# Substitutions in a nanobody designed against Ectocarpus QCR7

The starting design is a 116-residue nanobody (VHH) that sits against a largely helical surface of its target, the ubiquinol cytochrome c reductase subunit QCR7 from Ectocarpus. All structures and binding outcomes here are computed predictions, not measurements.

Target sequence: MARVLKKAGDFVLDVAATQYKRSMTRKLNAFGLKFDDLMIEEDPDVAEAVRRLTPEQQLARKRRQFRAFDISLKKTPLPDHIQAVQDPFEPYLQDIIKEVREERLERELLNQR

Starting nanobody: QVQLQESGGGLVQAGGSLRLSCAASGNTSSINFMGWYRQAPGKEREFVAGIYGDSTDYADSVKGRFTISRDNAKNTVYLQMNSLKPEDTAVYYCAAMSLSSGTGYWGQGTQVTVSS

The predicted pose of the binder on its target:
Amino acid sequence: MARVLKKAGDFVLDVAATQYKRSMTRKLNAFGLKFDDLMIEEDPDVAEAVRRLTPEQQLARKRRQFRAFDISLKKTPLPDHIQAVQDPFEPYLQDIIKEVREERLERELLNQR
Amino acid sequence: QVQLQESGGGLVQAGGSLRLSCAASGNTSSINFMGWYRQAPGKEREFVAGIYGDSTDYADSVKGRFTISRDNAKNTVYLQMNSLKPEDTAVYYCAAMSLSSGTGYWGQGTQVTVSS
């Protein structure tokens, strides 16, 4: 019973994850965004991770974000041929954020006695 | 639902300064971007300045003269406009966007007139 319920739950989660990713891909492509562009610097760990990017990566991230701002306000999604060549789930920030968070947690534990 | 209220527009001589403010109210927790656009008579609405987290961007025509800043505690964005030129004359619109929903919002606009 538990193994069958676990497999059924995994299937439902897999279908939901696939539909979510498909929907997210469509939105990201329309705005010319990468998934990692949605992680914002109001979180101090994200701010530090962005500071660790190369200047070229920081500029590209900034240009994508401000282009998406303009697209949303004017309701002018990117042309289909531009959307078709994008890789919105290409990671560039997620692993850096994880590293920053582990470093902070290690410091907090060392400061505990 | 988000409402944007601009203030600070007016008439100023060339070389002068103005400070625009835009206060956001309503469900503001989802607002990621805030910024300013402007529209001169007979022209399209154009980007002036924007702020997202610590990141700012400016139109080339205003770099070095205009500075955008944000007070997150008050959900207010400011545009400090220095060394104003007659070509800066326009209606200035505050804009905001929720990045997660893709929803954008506009203010009503405030007139800035720069006389020579």

Numbering is sequential along each chain and follows no antibody scheme. The binder's F33 (CDR1), Y52 and D57 (CDR2) and M97 (CDR3) together cover target I40, K62, Q65, F66, A68, F69 and S72. Binder A95 and framework residues Y37, F47 and W106 pack around target F69, D70, L73 and K74. Hydrogen bonds link binder Y37, Y52, T56 and G102 to target D70, D37, K62 and S72, respectively.

Each round modifies the running best, initially the starting design, and substitutions carry forward only where stated.

## 1. A95L, T103A and G104P

This CDR3 variant is set against the running best, and its predicted binding is far inferior. Binder A95 originally packs against target L73, while T103 and G104 graze target S72. The variant has no reliable placement on the target. Leucine may crowd the interface, or proline may distort the loop.

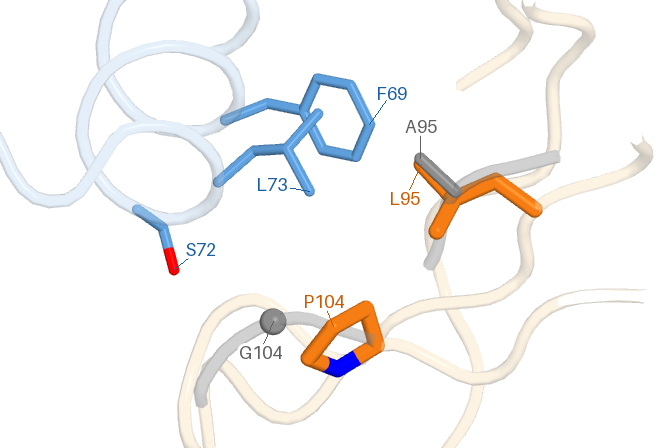
A95L and G104P near target F69, S72 and L73, with old side chains gray, new ones orange and target residues blue. Dashes in these pictures mark polar contacts in a single prediction; the discussion ignores those that don't recur across predictions.

## 2. F33P and A96P

After F33P in CDR1 and A96P in CDR3, the binder is predicted to hold the target far more loosely. No dependable complex emerges. The binder gives up the F33 ring that covers target Q65, F66 and F69, and both prolines restrict the backbone, so lost packing and altered loop shape are each plausible causes.

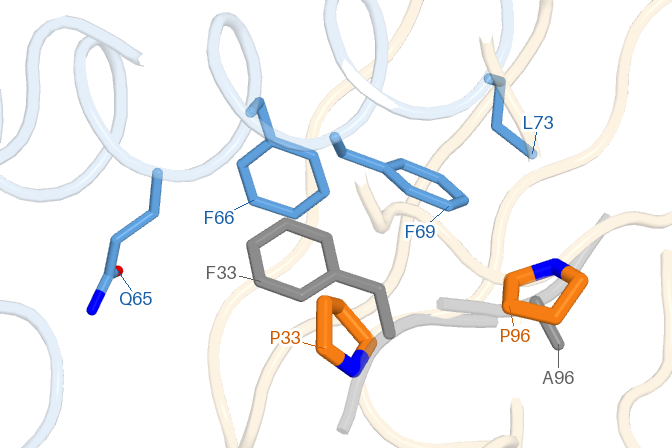
F33P and A96P, overlaid on the earlier pose, near target Q65, F66, F69 and L73.

## 3. L99H and S101V

Following L99H and S101V in CDR3, the complex shows improved predicted binding, and both carry forward. Binder S101 has no stable contact, whereas valine packs against target F31, a suitable nonpolar partner. Binder H99 only brushes target F69. The hydrogen bond to target S72 passes from the backbone of binder G102 to that of S100, suggesting that the loop resettles.

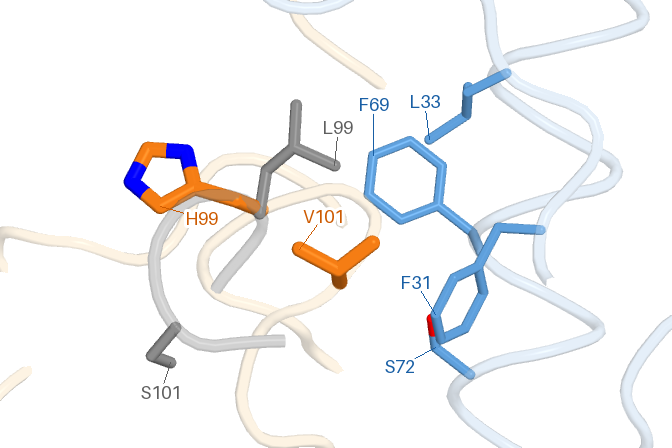
S101V and L99H near target F31, L33, F69 and S72, with the old binder overlaid on the new pose.

## 4. F33A and Y52E

The variant with F33A in CDR1 and Y52E in CDR2 is expected to be much less able to bind. Both original rings pack against target F69, and without them no credible pose is found. Alanine covers little surface and glutamate brings charge to a hydrophobic patch, so either could be responsible.

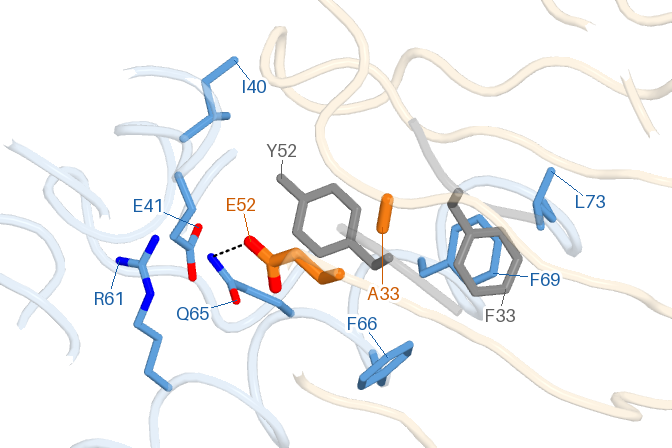
Y52E and F33A near target I40, Q65, F66 and F69.

## 5. D57Y, A96I and Y105R

Set against the running best, this variant has far inferior predicted binding. Binder D57 in CDR2 lies against target K62 and F66, where its negative charge may complement the lysine. Binder A96 and Y105 in CDR3 only skim target L73. The variant's placement is too uncertain to single out a cause.

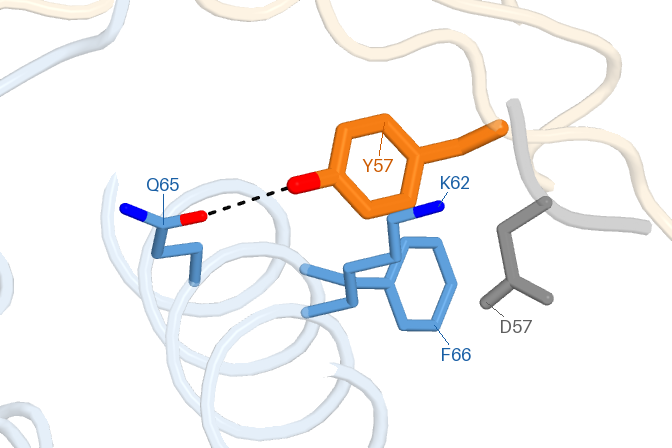
D57Y near target K62, Q65 and F66.

## 6. I51F and G104R

After I51F in CDR2 and G104R in CDR3, the modelled hold on the target is much looser, with no reliable pose. The original residues make only glancing contact with target F66 and L73, respectively. Lost contacts therefore explain little, and the larger side chains may simply not fit.

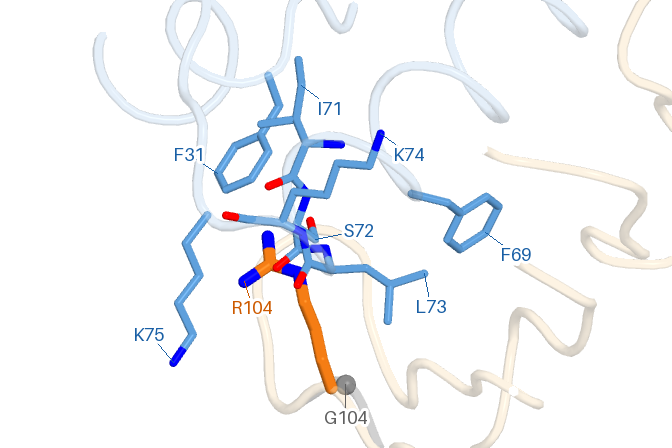
G104R, overlaid on the earlier pose, near target S72, L73, K74 and K75.

## 7. Y52L and M97L

Following Y52L in CDR2 and M97L in CDR3, the complex shows impaired predicted binding. Binder L52 still meets target Q65 and F69, and L97 still meets target F69, S72 and L73. The unchanged partners do not explain the decline, though leucine may fit them less closely.

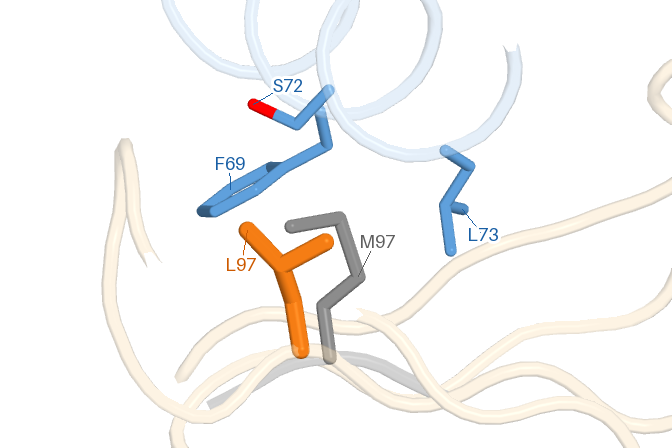
M97L near target F69, S72 and L73.

## 8. G50L and Y52M

These CDR2 substitutions are expected to leave the binder less able to bind. Binder L50 adds packing against target F66 and F69, while M52 reaches target K62 and Q65 but not F69. The pose shifts, and binder S55 and D57 lose target F66. The added bulk may displace existing contacts.

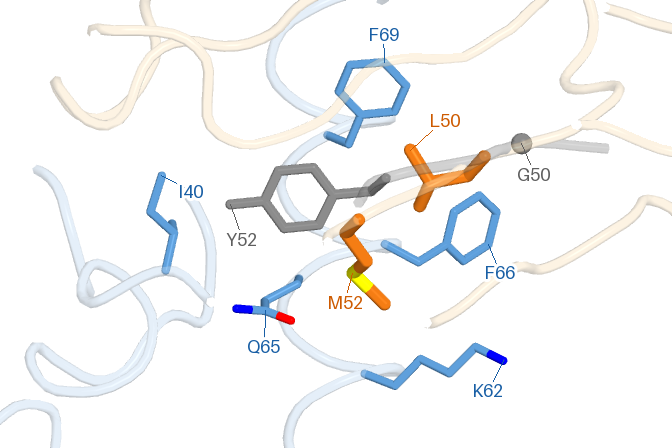
Y52M and G50L near target K62, Q65, F66 and F69.

## 9. N32Y and D57V

Compared with the running best, the variant with N32Y in CDR1 and D57V in CDR2 is far inferior in predicted binding. It has no convincing pose. Binder N32 originally just brushes target I40 and E42, so tyrosine may be too large there, while valine removes the negative charge beside target K62.

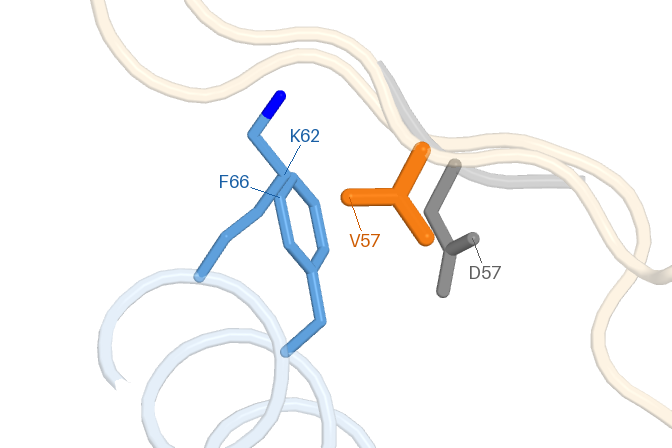
D57V near target K62 and F66.

## 10. S55Y, D57A and S100G

After these substitutions, the binder is predicted to hold the target more loosely. In CDR2, Y55 gains target K62, but A57 loses it and the T56 backbone no longer hydrogen-bonds to it. In CDR3, G100 lacks the backbone bond that serine makes to target S72. The added packing apparently does not offset these polar losses.

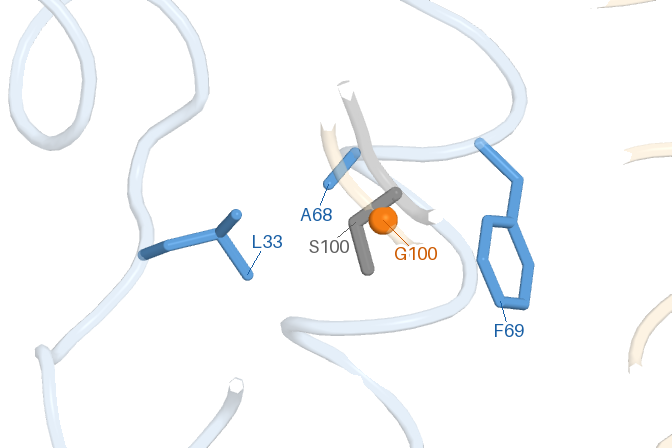
S100G near target L33, A68 and F69.

## 11. F33I and Y52V

Following F33I in CDR1 and Y52V in CDR2, predicted binding improves, and both carry forward. Binder I33 packs against target Q65, F66 and F69, and V52 against Q65 and F66. Binder Y37, F47 and A95 now reach target F69, although S100 loses its bond to target S72. Compact branched side chains may let the binder close around F69 while keeping the hydrophobic character reduced in round 4.

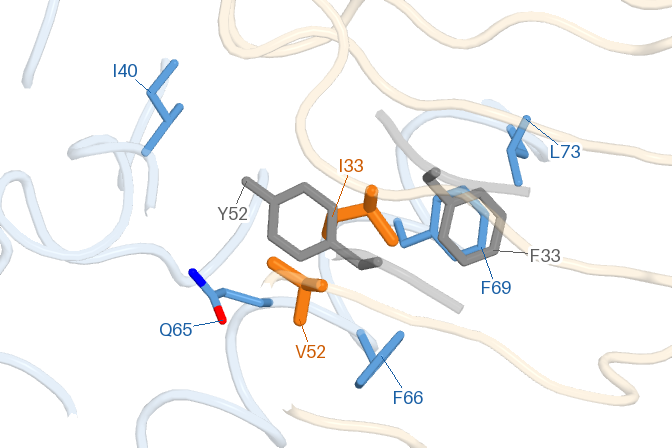
Y52V and F33I near target Q65, F66 and F69.

## 12. S29K, I33E and G102Y

This variant is expected to be about as able to bind as the running best. In CDR1, K29 makes no lasting contact and E33 keeps only target F69, which binder Y37 and F47 lose. In CDR3, Y102 gains packing against target K27 and F31. Gains at one patch may balance losses at the other.

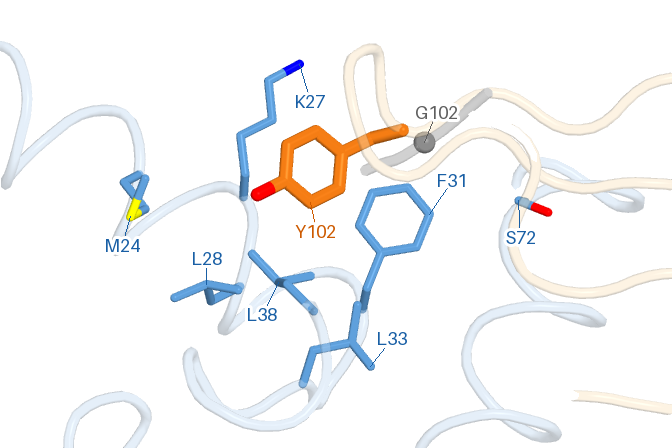
G102Y near target K27, F31, L33 and S72.

## 13. G50D and S55G

Set against the running best, this CDR2 variant shows far inferior predicted binding and no trustworthy placement. Aspartate puts a charge where binder G50 grazes target F66, and glycine removes the S55 side chain beside target K62. Burying a charge near an aromatic ring could be costly.

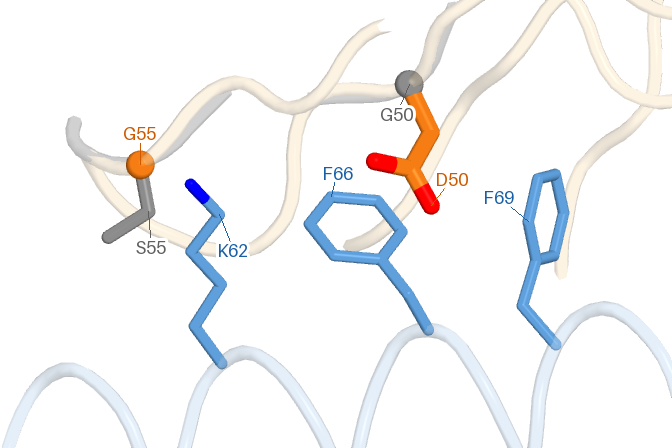
G50D and S55G, overlaid on the earlier pose, near target K62, F66 and F69.

## 14. N32H and V52I

After N32H in CDR1 and V52I in CDR2, the modelled hold is about as tight as before. Binder H32 packs against target I40, and I52 keeps valine's partners, target Q65 and F66. Position 52 appears to accept either β-branched residue, and the running best stands.

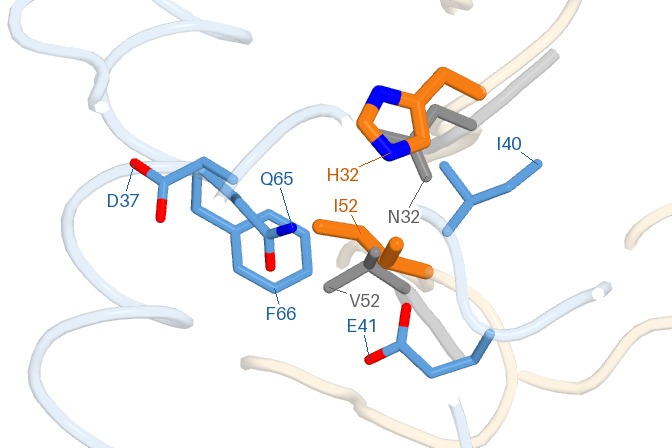
V52I and N32H near target I40, Q65 and F66.

## 15. G35D and G53L

Following G35D in CDR1 and G53L in CDR2, predicted binding is severely impaired, and no pose is dependable. The binder's glycines lie lightly against target F69 and E41, respectively. Aspartate suits the aromatic F69 poorly, and leucine may lack room beside the E41 loop.

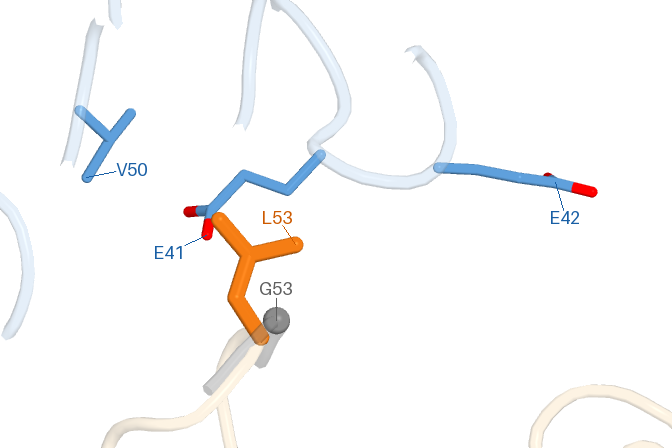
G53L, overlaid on the earlier pose, near target E41, E42 and V50.

## 16. I33H and G53N

The variant with I33H in CDR1 and G53N in CDR2 is predicted to be less able to bind. Binder H33 hydrogen-bonds to the target Q65 backbone and N53 packs against target E41. However, position 33 loses target F66, and binder Y37 and F47 lose target F69. These losses echo round 12, here without added CDR3 packing to compensate.

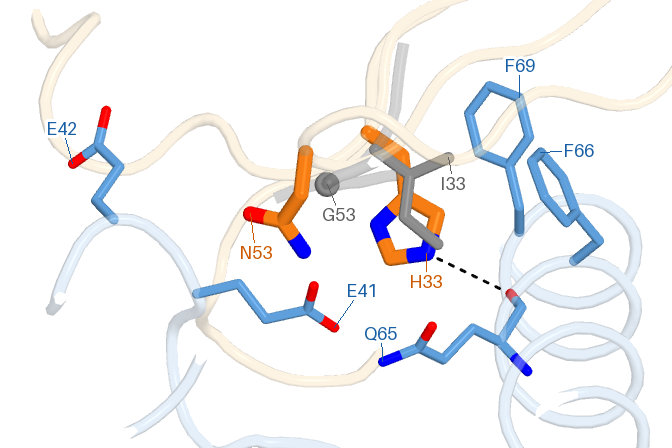
I33H and G53N near target E41, Q65, F66 and F69.

## 17. D54S, V101T and T103D

Against the running best, this variant's predicted binding is superior, and all three substitutions carry forward. In CDR2, position 54 trades a salt bridge with target R51 for hydrogen bonds to target E41, whose charge should suit serine better than aspartate. In CDR3, T101 gives up valine's packing on target K27, F31 and L38, and D103 only brushes target S72. The binder's G102 and G104 backbones now bond to that serine, so the new polar contacts may outweigh the lost packing.

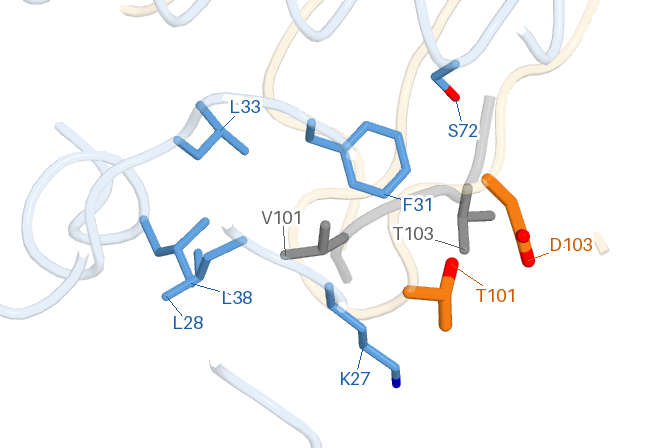
V101T and T103D near target K27, F31, L38 and S72.

## 18. S100R and G102L

After S100R and G102L in CDR3, the binder is predicted to hold the target more tightly, and both carry forward. Binder L102 keeps the backbone bond to target S72 and adds packing against target K27, F31 and L33, a largely nonpolar surface suited to leucine. Binder H99, T101 and W106 gain hydrogen bonds to target L38, K27 and L73, respectively. R100 has no stable contact, so leucine is the likelier contributor, though it is not tested alone.

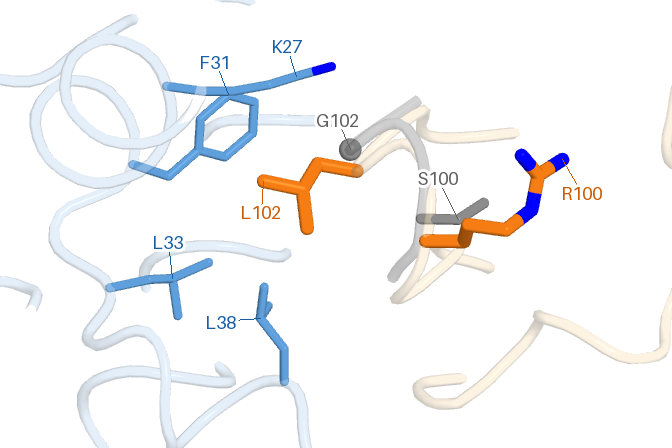
G102L and S100R near target K27, F31, L33 and L38.

## 19. G53R, S54Y and G104E

Following these substitutions, predicted binding is greatly impaired. In CDR2, R53 bonds to the target E41 backbone, but Y54 loses serine's bonds to that residue. In CDR3, E104 hydrogen-bonds to target S72, packs against L73 and forms a salt bridge with K75. Meanwhile binder D57, H99 and W106 lose their respective links to target K62, L38 and the L73 backbone. The larger side chains may gain local contacts at the expense of the overall fit.

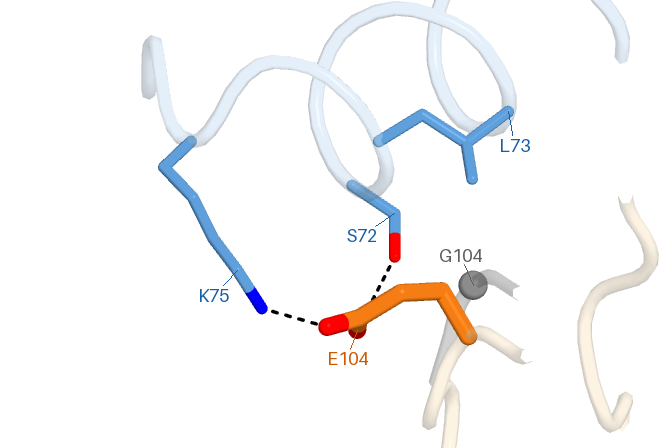
G104E near target S72, L73 and K75.

## What the predictions favor

The best design overall comes from round 18. It carries F33I, Y52V, D54S, L99H, S100R, S101T, G102L and T103D, and is predicted to bind far better than the start, with a confidently modelled interface.

Final nanobody: QVQLQESGGGLVQAGGSLRLSCAASGNTSSINIMGWYRQAPGKEREFVAGIVGSSTDYADSVKGRFTISRDNAKNTVYLQMNSLKPEDTAVYYCAAMSHRTLDGYWGQGTQVTVSS

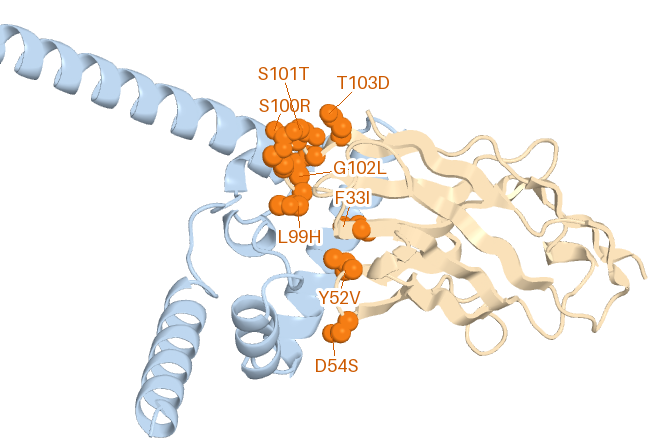
The final complex, with the target pale blue, the binder pale orange and side chains that differ from the start as orange spheres.

The predictions favor close nonpolar packing on the target helix bearing F66, F69 and L73. Binder positions 33 and 52 suit compact β-branched residues, supported by Y37, A95, M97 and W106. A hydrophobic residue at binder position 102, here leucine, covers a second patch at target K27, F31 and L33.

Around this packing, the models favor a small hydrogen-bonding residue at binder position 54 for target E41, with T56 and D57 beside target K62. CDR3 adds bonds to target K27, L38 and S72, and binder Y37 bonds to target D70.

Every variant that replaces binder G35, G50, G53, D57, A96 or G104 is predicted to bind worse, although each also carries other substitutions. On this evidence, a binder should avoid bulk at those glycines, proline in the contact loops, loss of the negative charge at position 57, and polar residues that thin the packing on target F66 and F69.